Researcher: A tryptophan sits beside a histidine on a helix near the C-terminal end of our target, a transcriptional regulator from Priestia. We start from an 86-residue minibinder.

Target: MENIIQQLQSLGFNQYESKVYVTLVKKGSSTAYSISKHSGVPRARVYDILQTLEEKGMVLKEESNDGTRYTSLPVDAFLHSLQKKWNETYEDVSETLKRLEAAESIEESRVMTMKGERAILAFCESLLLKAKNKIVISLWPDIYNELKPLLLQLRESVTLKGIVFEQDEAMEEFDRHRHTSYTENIGNQNWFIISVDSSEMIYGHKEMAYYTNNAVNINLLENYIWHDILVNRLVEKSDQEMDRWIERERESFFA

Starting binder: GIEGMSEEELAAYFLEVLKTNPIEEGKAIILDALRADKSDENFERYMNGMFKAMRETKDEEIALAILFVAYDYAFDNPQALDFLAN

Predicted structure:
Amino acid sequence: MENIIQQLQSLGFNQYESKVYVTLVKKGSSTAYSISKHSGVPRARVYDILQTLEEKGMVLKEESNDGTRYTSLPVDAFLHSLQKKWNETYEDVSETLKRLEAAESIEESRVMTMKGERAILAFCESLLLKAKNKIVISLWPDIYNELKPLLLQLRESVTLKGIVFEQDEAMEEFDRHRHTSYTENIGNQNWFIISVDSSEMIYGHKEMAYYTNNAVNINLLENYIWHDILVNRLVEKSDQEMDRWIERERESFFA
Amino acid sequence: GIEGMSEEELAAYFLEVLKTNPIEEGKAIILDALRADKSDENFERYMNGMFKAMRETKDEEIALAILFVAYDYAFDNPQALDFLAN
């Protein structure tokens, strides 16, 4: 009972409207007095609520010599009308928001900061779905595992390139980064970099990320990924513990 | 030039250059020799020669020098990642 009231409220009905309607569905044709008694809605409010529901086409008023009674429309009719209204509202909101977004496309290069894992993942997915030609990535496990189902879908329509970290198995399009002291030292800040068509990019970590369409930023990070793949492959082909010598050079560079 | 050398001959040559010259001069000599051949035909053989040299030497400085030369040479070649994927 309480659950259905809350669910109707999330669909745009107030608490009293929800209680009155559910009462009518359960009881059938009822007087305002009976509705107030069984719904728990104060009698002073019941008439106004019933008038509102009647205006919404959810309730029928039956007047007779014996007085006024109210009944609900069939539940299927209510649900159909509700679905239709929500679909129309969704389409209107969709068209308006897309038009407002298109007006922003006149603006020059921009960088956005995004916070929150859900928002960041949703944006990553929307960006990936925009890809027409290629996707270039550098992904640590958290983001890679979340995006893998979508990447598996996209491999049929776009070229996938990049490198992934700390994976037992990876999609064949991506290199697997070797395990090194270098990757151990930076693992606490697990990043992701996603470039789409060399024209849009999101990068950062799952709690804070940055969007850019600036060509310089994209070129720098795509070239980083290129260099990372190249060094990883060269070191693996050396068949030695070259990583220790590279780490020594890296330590000197950052001293 | 080095165009006629086998992978074994290349490895020996690269190691000899790095043993008989200061490291930075040796790296430059090797890279210049690799780049003098404009043909993509020998890219794989030259890379394999360098890998062979890297695996054969016990000298840490020489092995790293060869890696940096391999990096610079591969960076200049569009086929590098495809070759290295295997």

Modeller: All the structures and binding effects here come from computation, with no experimental measurement behind them.

Researcher: What does A63F+A85E do to the binder?

Modeller: Ala63 is in its fourth helix and Ala85 in its tail loop. Neither has known contacts, because the starting design cannot be placed reliably on the target. The mutant scores below the start. It has no reliable placement either, so contacts offer no explanation.

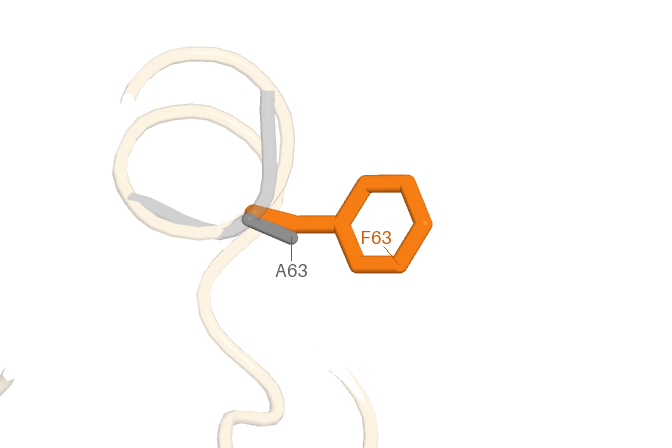
A63F, with the old binder overlaid on the new pose and no target residue near enough to draw; close-ups show old side chains gray, new ones orange and target residues blue. In every panel, a dashed line is a polar contact in that particular model; some don't hold up in repeat predictions, and the text doesn't count them.

Researcher: And E56V+L81A, in the third helix and the tail?

Modeller: The predicted effect is negative. The pair removes a charge and shortens a hydrophobic side chain, and the binding mode remains undefined.

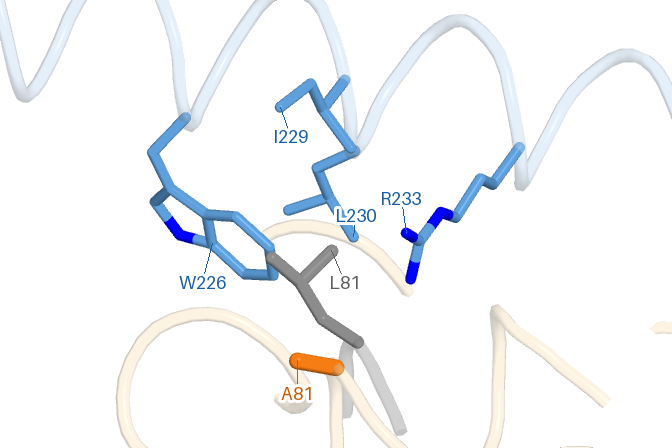
L81A near target Trp226, Ile229, Leu230 and Arg233.

Researcher: What about L81F+D82L, at neighboring tail positions?

Modeller: That is predicted to diminish binding. An aromatic ring and a leucine make the tail more hydrophobic without settling the binder anywhere.

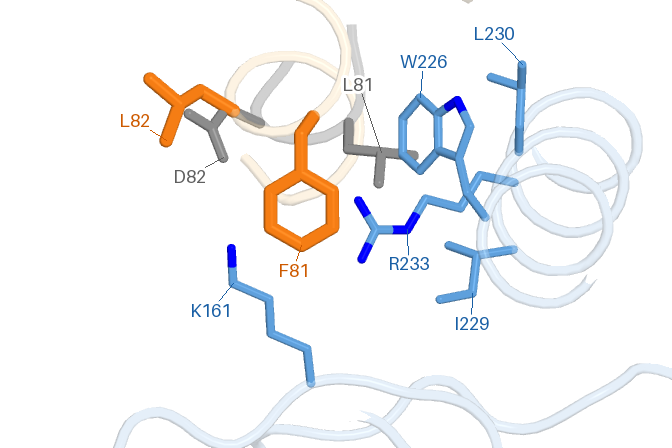
L81F+D82L near target Lys161, Trp226, Ile229, Leu230 and Arg233.

Researcher: How does L64I+Y71F fare, both in the fourth helix?

Modeller: It is a poorer predicted binder. Isoleucine moves the branch point and phenylalanine drops a hydroxyl, but without a trustworthy pose I cannot say which matters.

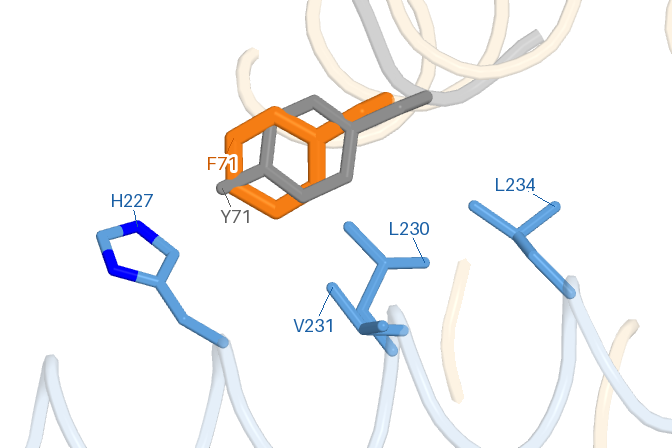
Y71F near target His227, Leu230, Val231 and Leu234.

Researcher: F51T+L84W takes a ring out of the third helix and puts one in the tail. What happens?

Modeller: It scores below the start, again with no dependable interface to interpret.

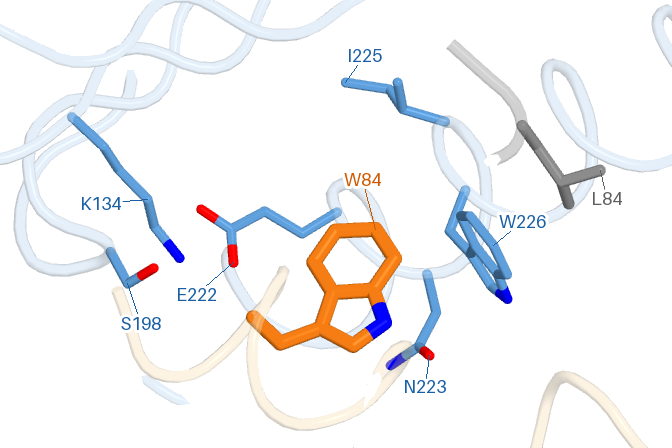
L84W, with the old binder overlaid on the new pose, near target residues including Asn223, Ile225 and Trp226.

Researcher: And L64N+L67M, replacing two leucines in the fourth helix?

Modeller: The pair is predicted to be damaging. One position turns polar and the other more flexible, while the pose stays uncertain. The starting design is still the current lead.

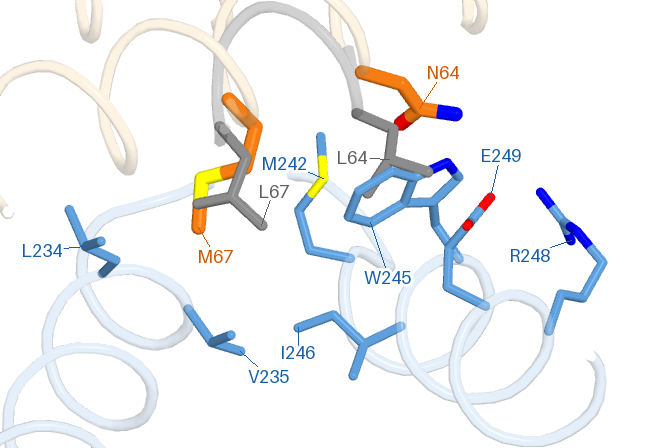
L64N+L67M near target residues including Leu234, Met242, Trp245 and Ile246.

Researcher: What about Y71H+L81Y, in the fourth helix and the tail?

Modeller: This is predicted to boost binding greatly and becomes the current lead, with a well-defined pose. Binder His71 hydrogen-bonds to target His227 and rests against it and Leu230. Binder Tyr81 lies against target Lys161, Trp226 and Arg233, with a backbone hydrogen bond to that arginine. Rings with polar groups plausibly suit this mix of aromatic and charged neighbors, though I cannot divide the credit between them.

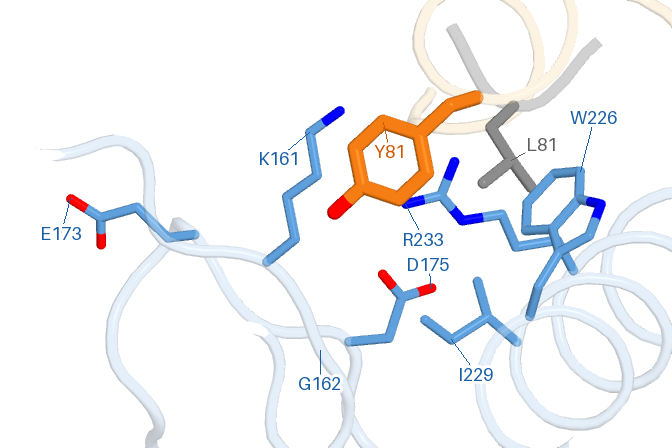
L81Y among target residues including Lys161, Glu173, Trp226, Ile229 and Arg233.

Researcher: What does A63S+F75Y do on that background?

Modeller: In the fourth helix, Ala63 touches target Trp245. Phe75 contacts target Asn223, Trp226, His227 and Leu230, with a backbone hydrogen bond to Trp226. The mutant scores below the current lead. Ser63 still meets Trp245 and Tyr75 gains a hydrogen bond to Asn223, but the Leu230 contact goes, as does the salt bridge from binder Arg55 to target Asp239. A polar serine may suit the tryptophan less well than alanine does, but that mutation is not isolated.

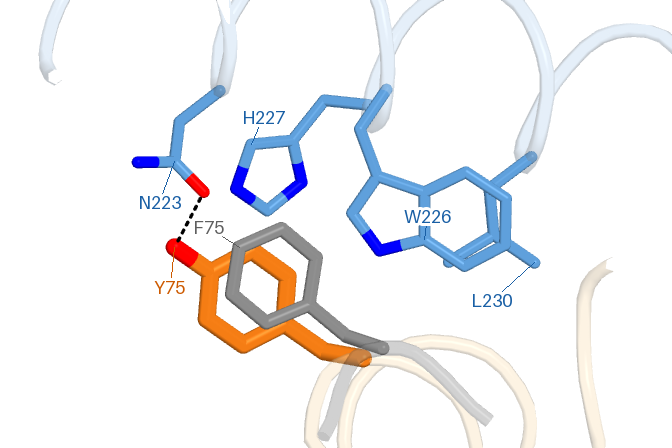
F75Y beside target Asn223, Trp226, His227 and Leu230.

Researcher: How about M47F+E60D?

Modeller: Met47, in the third helix, only grazes target Leu234. Glu60, in the fourth, leans on and hydrogen-bonds to target Trp245, and forms a salt bridge with Arg248. The predicted effect is strongly negative, and the pose is no longer reliable. Aspartate keeps the charge but may be too short to reach those partners, or the phenylalanine may disturb the binder's own packing.

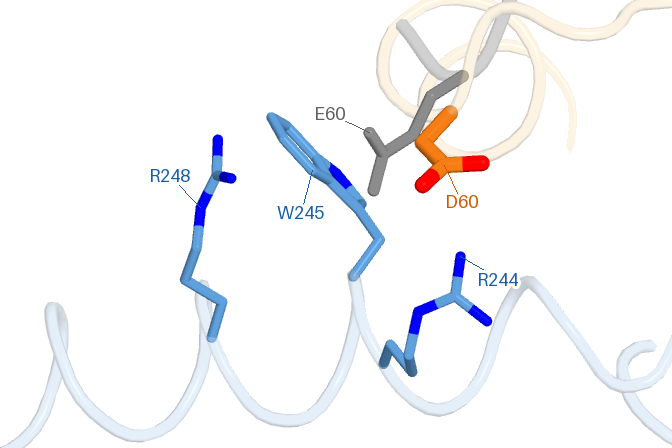
E60D near target Arg244, Trp245 and Arg248.

Researcher: And L67F+F75Y?

Modeller: Leu67 sits against target Leu234, Met242 and Ile246, and Phe75 is beside Trp226 as before. This is a better predicted binder and takes over as the current lead. Phe67 keeps those contacts and adds Val235. Tyr75 hydrogen-bonds to Asn223 and His227, and here retains Leu230. Binder Phe68 also reaches target Ile246, and His71 reaches Leu234, although the Arg55 salt bridge and backbone hydrogen bonds to target Gln240 are lost.

The larger ring at 67 probably fills the hydrophobic patch more fully. Since F75Y appears in both a losing and a winning pair, its own value is unclear.

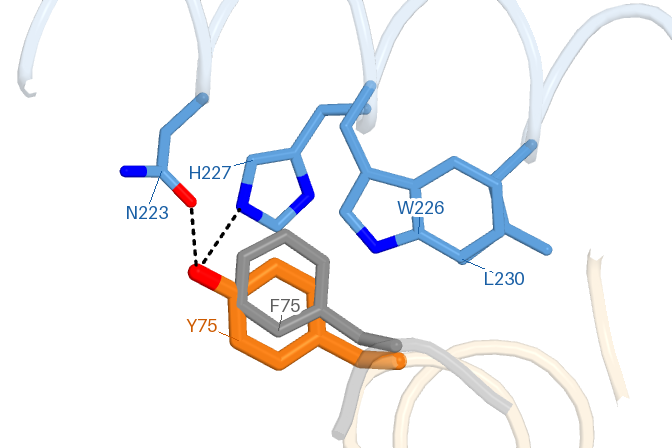
F75Y with target Asn223, Trp226, His227 and Leu230.

Researcher: What does L84G+N86D do in the tail?

Modeller: Leu84 lies across target Arg233, Leu234 and Lys237, while Asn86 just brushes Glu236. The mutations are predicted to diminish binding. Gly84 hardly reaches Arg233 and Lys237, and Asp86 has no lasting contact. Binder Phe83 settles on Lys237, but Tyr81 loses its packing against Arg233. Glycine likely gives up packing and loosens the tail, and aspartate may be repelled by Glu236.

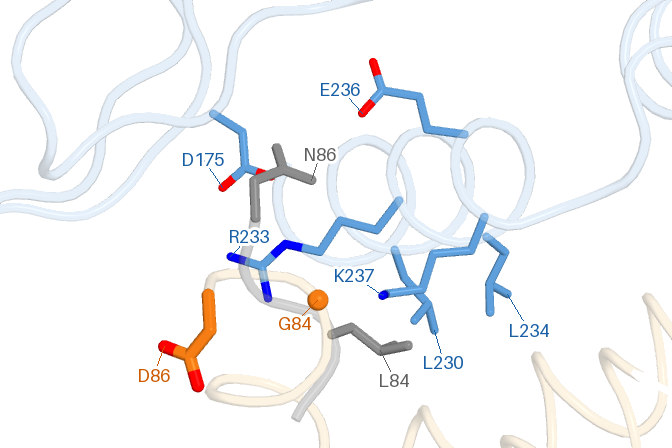
L84G+N86D near target residues including Arg233, Leu234, Glu236 and Lys237.

Researcher: And F51L+F83L?

Modeller: Phe51, in the third helix, contacts target Leu234 and Lys237, and Phe83 in the tail only skims Lys237. The pair is predicted to be advantageous, so it joins the current lead. Leu51 keeps just Lys237, and Leu83 has no persistent partner. Elsewhere, Phe67 gains target Val231, Ala70 gains Leu234, and Tyr81 hydrogen-bonds to the backbone of target Glu173. His71 and Leu84 come away from Leu234, and Leu84 stops packing against Arg233. The leucines' own contacts do not explain the gain; perhaps less bulk lets the fourth helix seat differently.

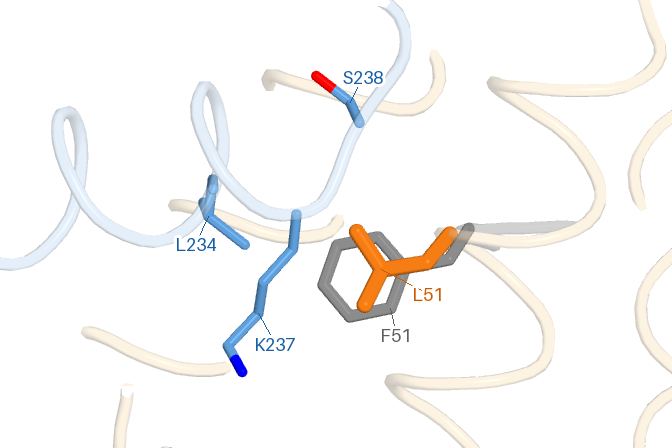
F51L beside target Leu234, Lys237 and Ser238.

Researcher: What about F67W+N86E?

Modeller: Phe67 now nestles among target Val231, Leu234, Val235, Met242 and Ile246, and Asn86 hydrogen-bonds to Glu236. The mutant scores far below the current lead and cannot be placed with confidence. Tryptophan may overfill a patch that accepts leucine and phenylalanine, and glutamate would bring a like charge toward Glu236. Either could be responsible.

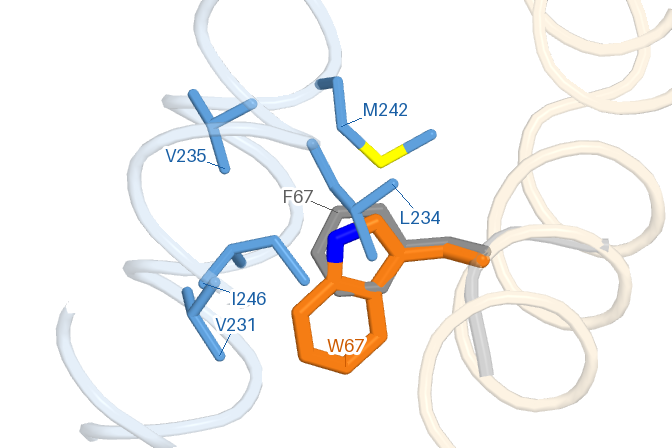
F67W overlaid on the earlier design's pose, among target Val231, Leu234, Val235, Met242 and Ile246.

Researcher: And H71Y+Y81L, restoring the starting residues there?

Modeller: His71 hydrogen-bonds to target His227 and touches Leu230. Tyr81 contacts target Lys161, Trp226, Ile229 and Arg233, with hydrogen bonds to the Glu173 backbone and, through its own backbone, to Arg233. The reversal is a poorer predicted binder, though it keeps a defined pose.

Tyr71 still bonds to His227 and packs more widely, adding Val231 and Leu234. Leu81 gains Leu230 but loses Lys161 and Glu173. The contacts of Phe67 with Val231 and Ala70 with Leu234 also go, along with the Tyr75 bond to Asn223. I suspect leucine lacks the reach and hydroxyl useful at 81, while tyrosine at 71 may crowd its neighbors off the target.

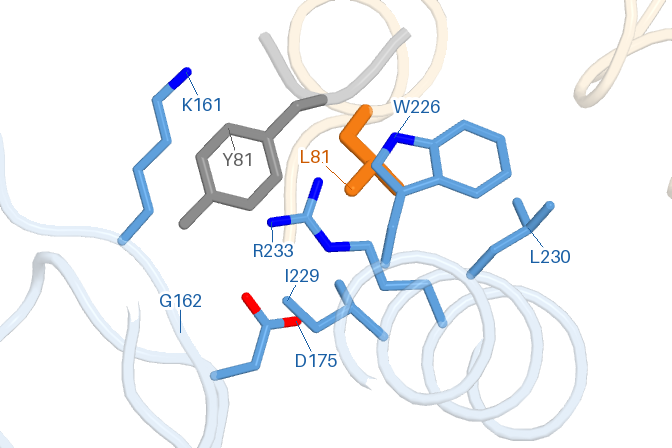
Y81L near target residues including Lys161, Trp226, Ile229, Leu230 and Arg233.

Researcher: Which design is best overall?

Modeller: The one carrying F51L+L67F+Y71H+F75Y+L81Y+F83L. It has a confidently modelled interface and is a far better predicted binder than the start.

Final binder: GIEGMSEEELAAYFLEVLKTNPIEEGKAIILDALRADKSDENFERYMNGMLKAMRETKDEEIALAIFFVAHDYAYDNPQAYDLLAN

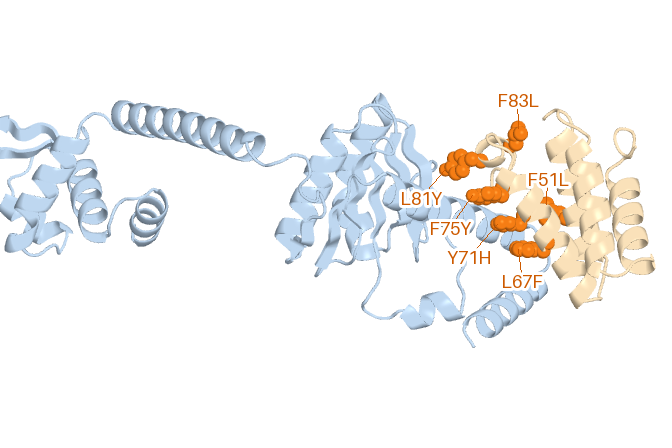
The final complex, with the target pale blue, the binder pale orange and side chains that differ from the start as orange spheres.

Researcher: So what does this target want from a binder?

Modeller: The predictions favor a helix laid along its hydrophobic surface, with Phe67 in the patch formed by target Val231, Leu234, Val235, Met242 and Ile246, supported by binder Leu64 and Phe68. Toward one end, they favor rings that can hydrogen-bond: His71 at target His227, Tyr75 at Asn223 and Trp226, and Tyr81 between Trp226, Lys161 and Arg233, reaching Glu173. At the other, they favor a small nonpolar Ala63 against target Trp245 and a long acidic Glu60 for Arg248. Leucines at 51 and 84 rest on target Lys237, and neutral Asn86 bonds to Glu236.

They disfavor tryptophan at 67, a shorter acid at 60, glycine at 84 and negative charge at 86. Each of those comes from a paired mutation, so the individual preferences remain inferences.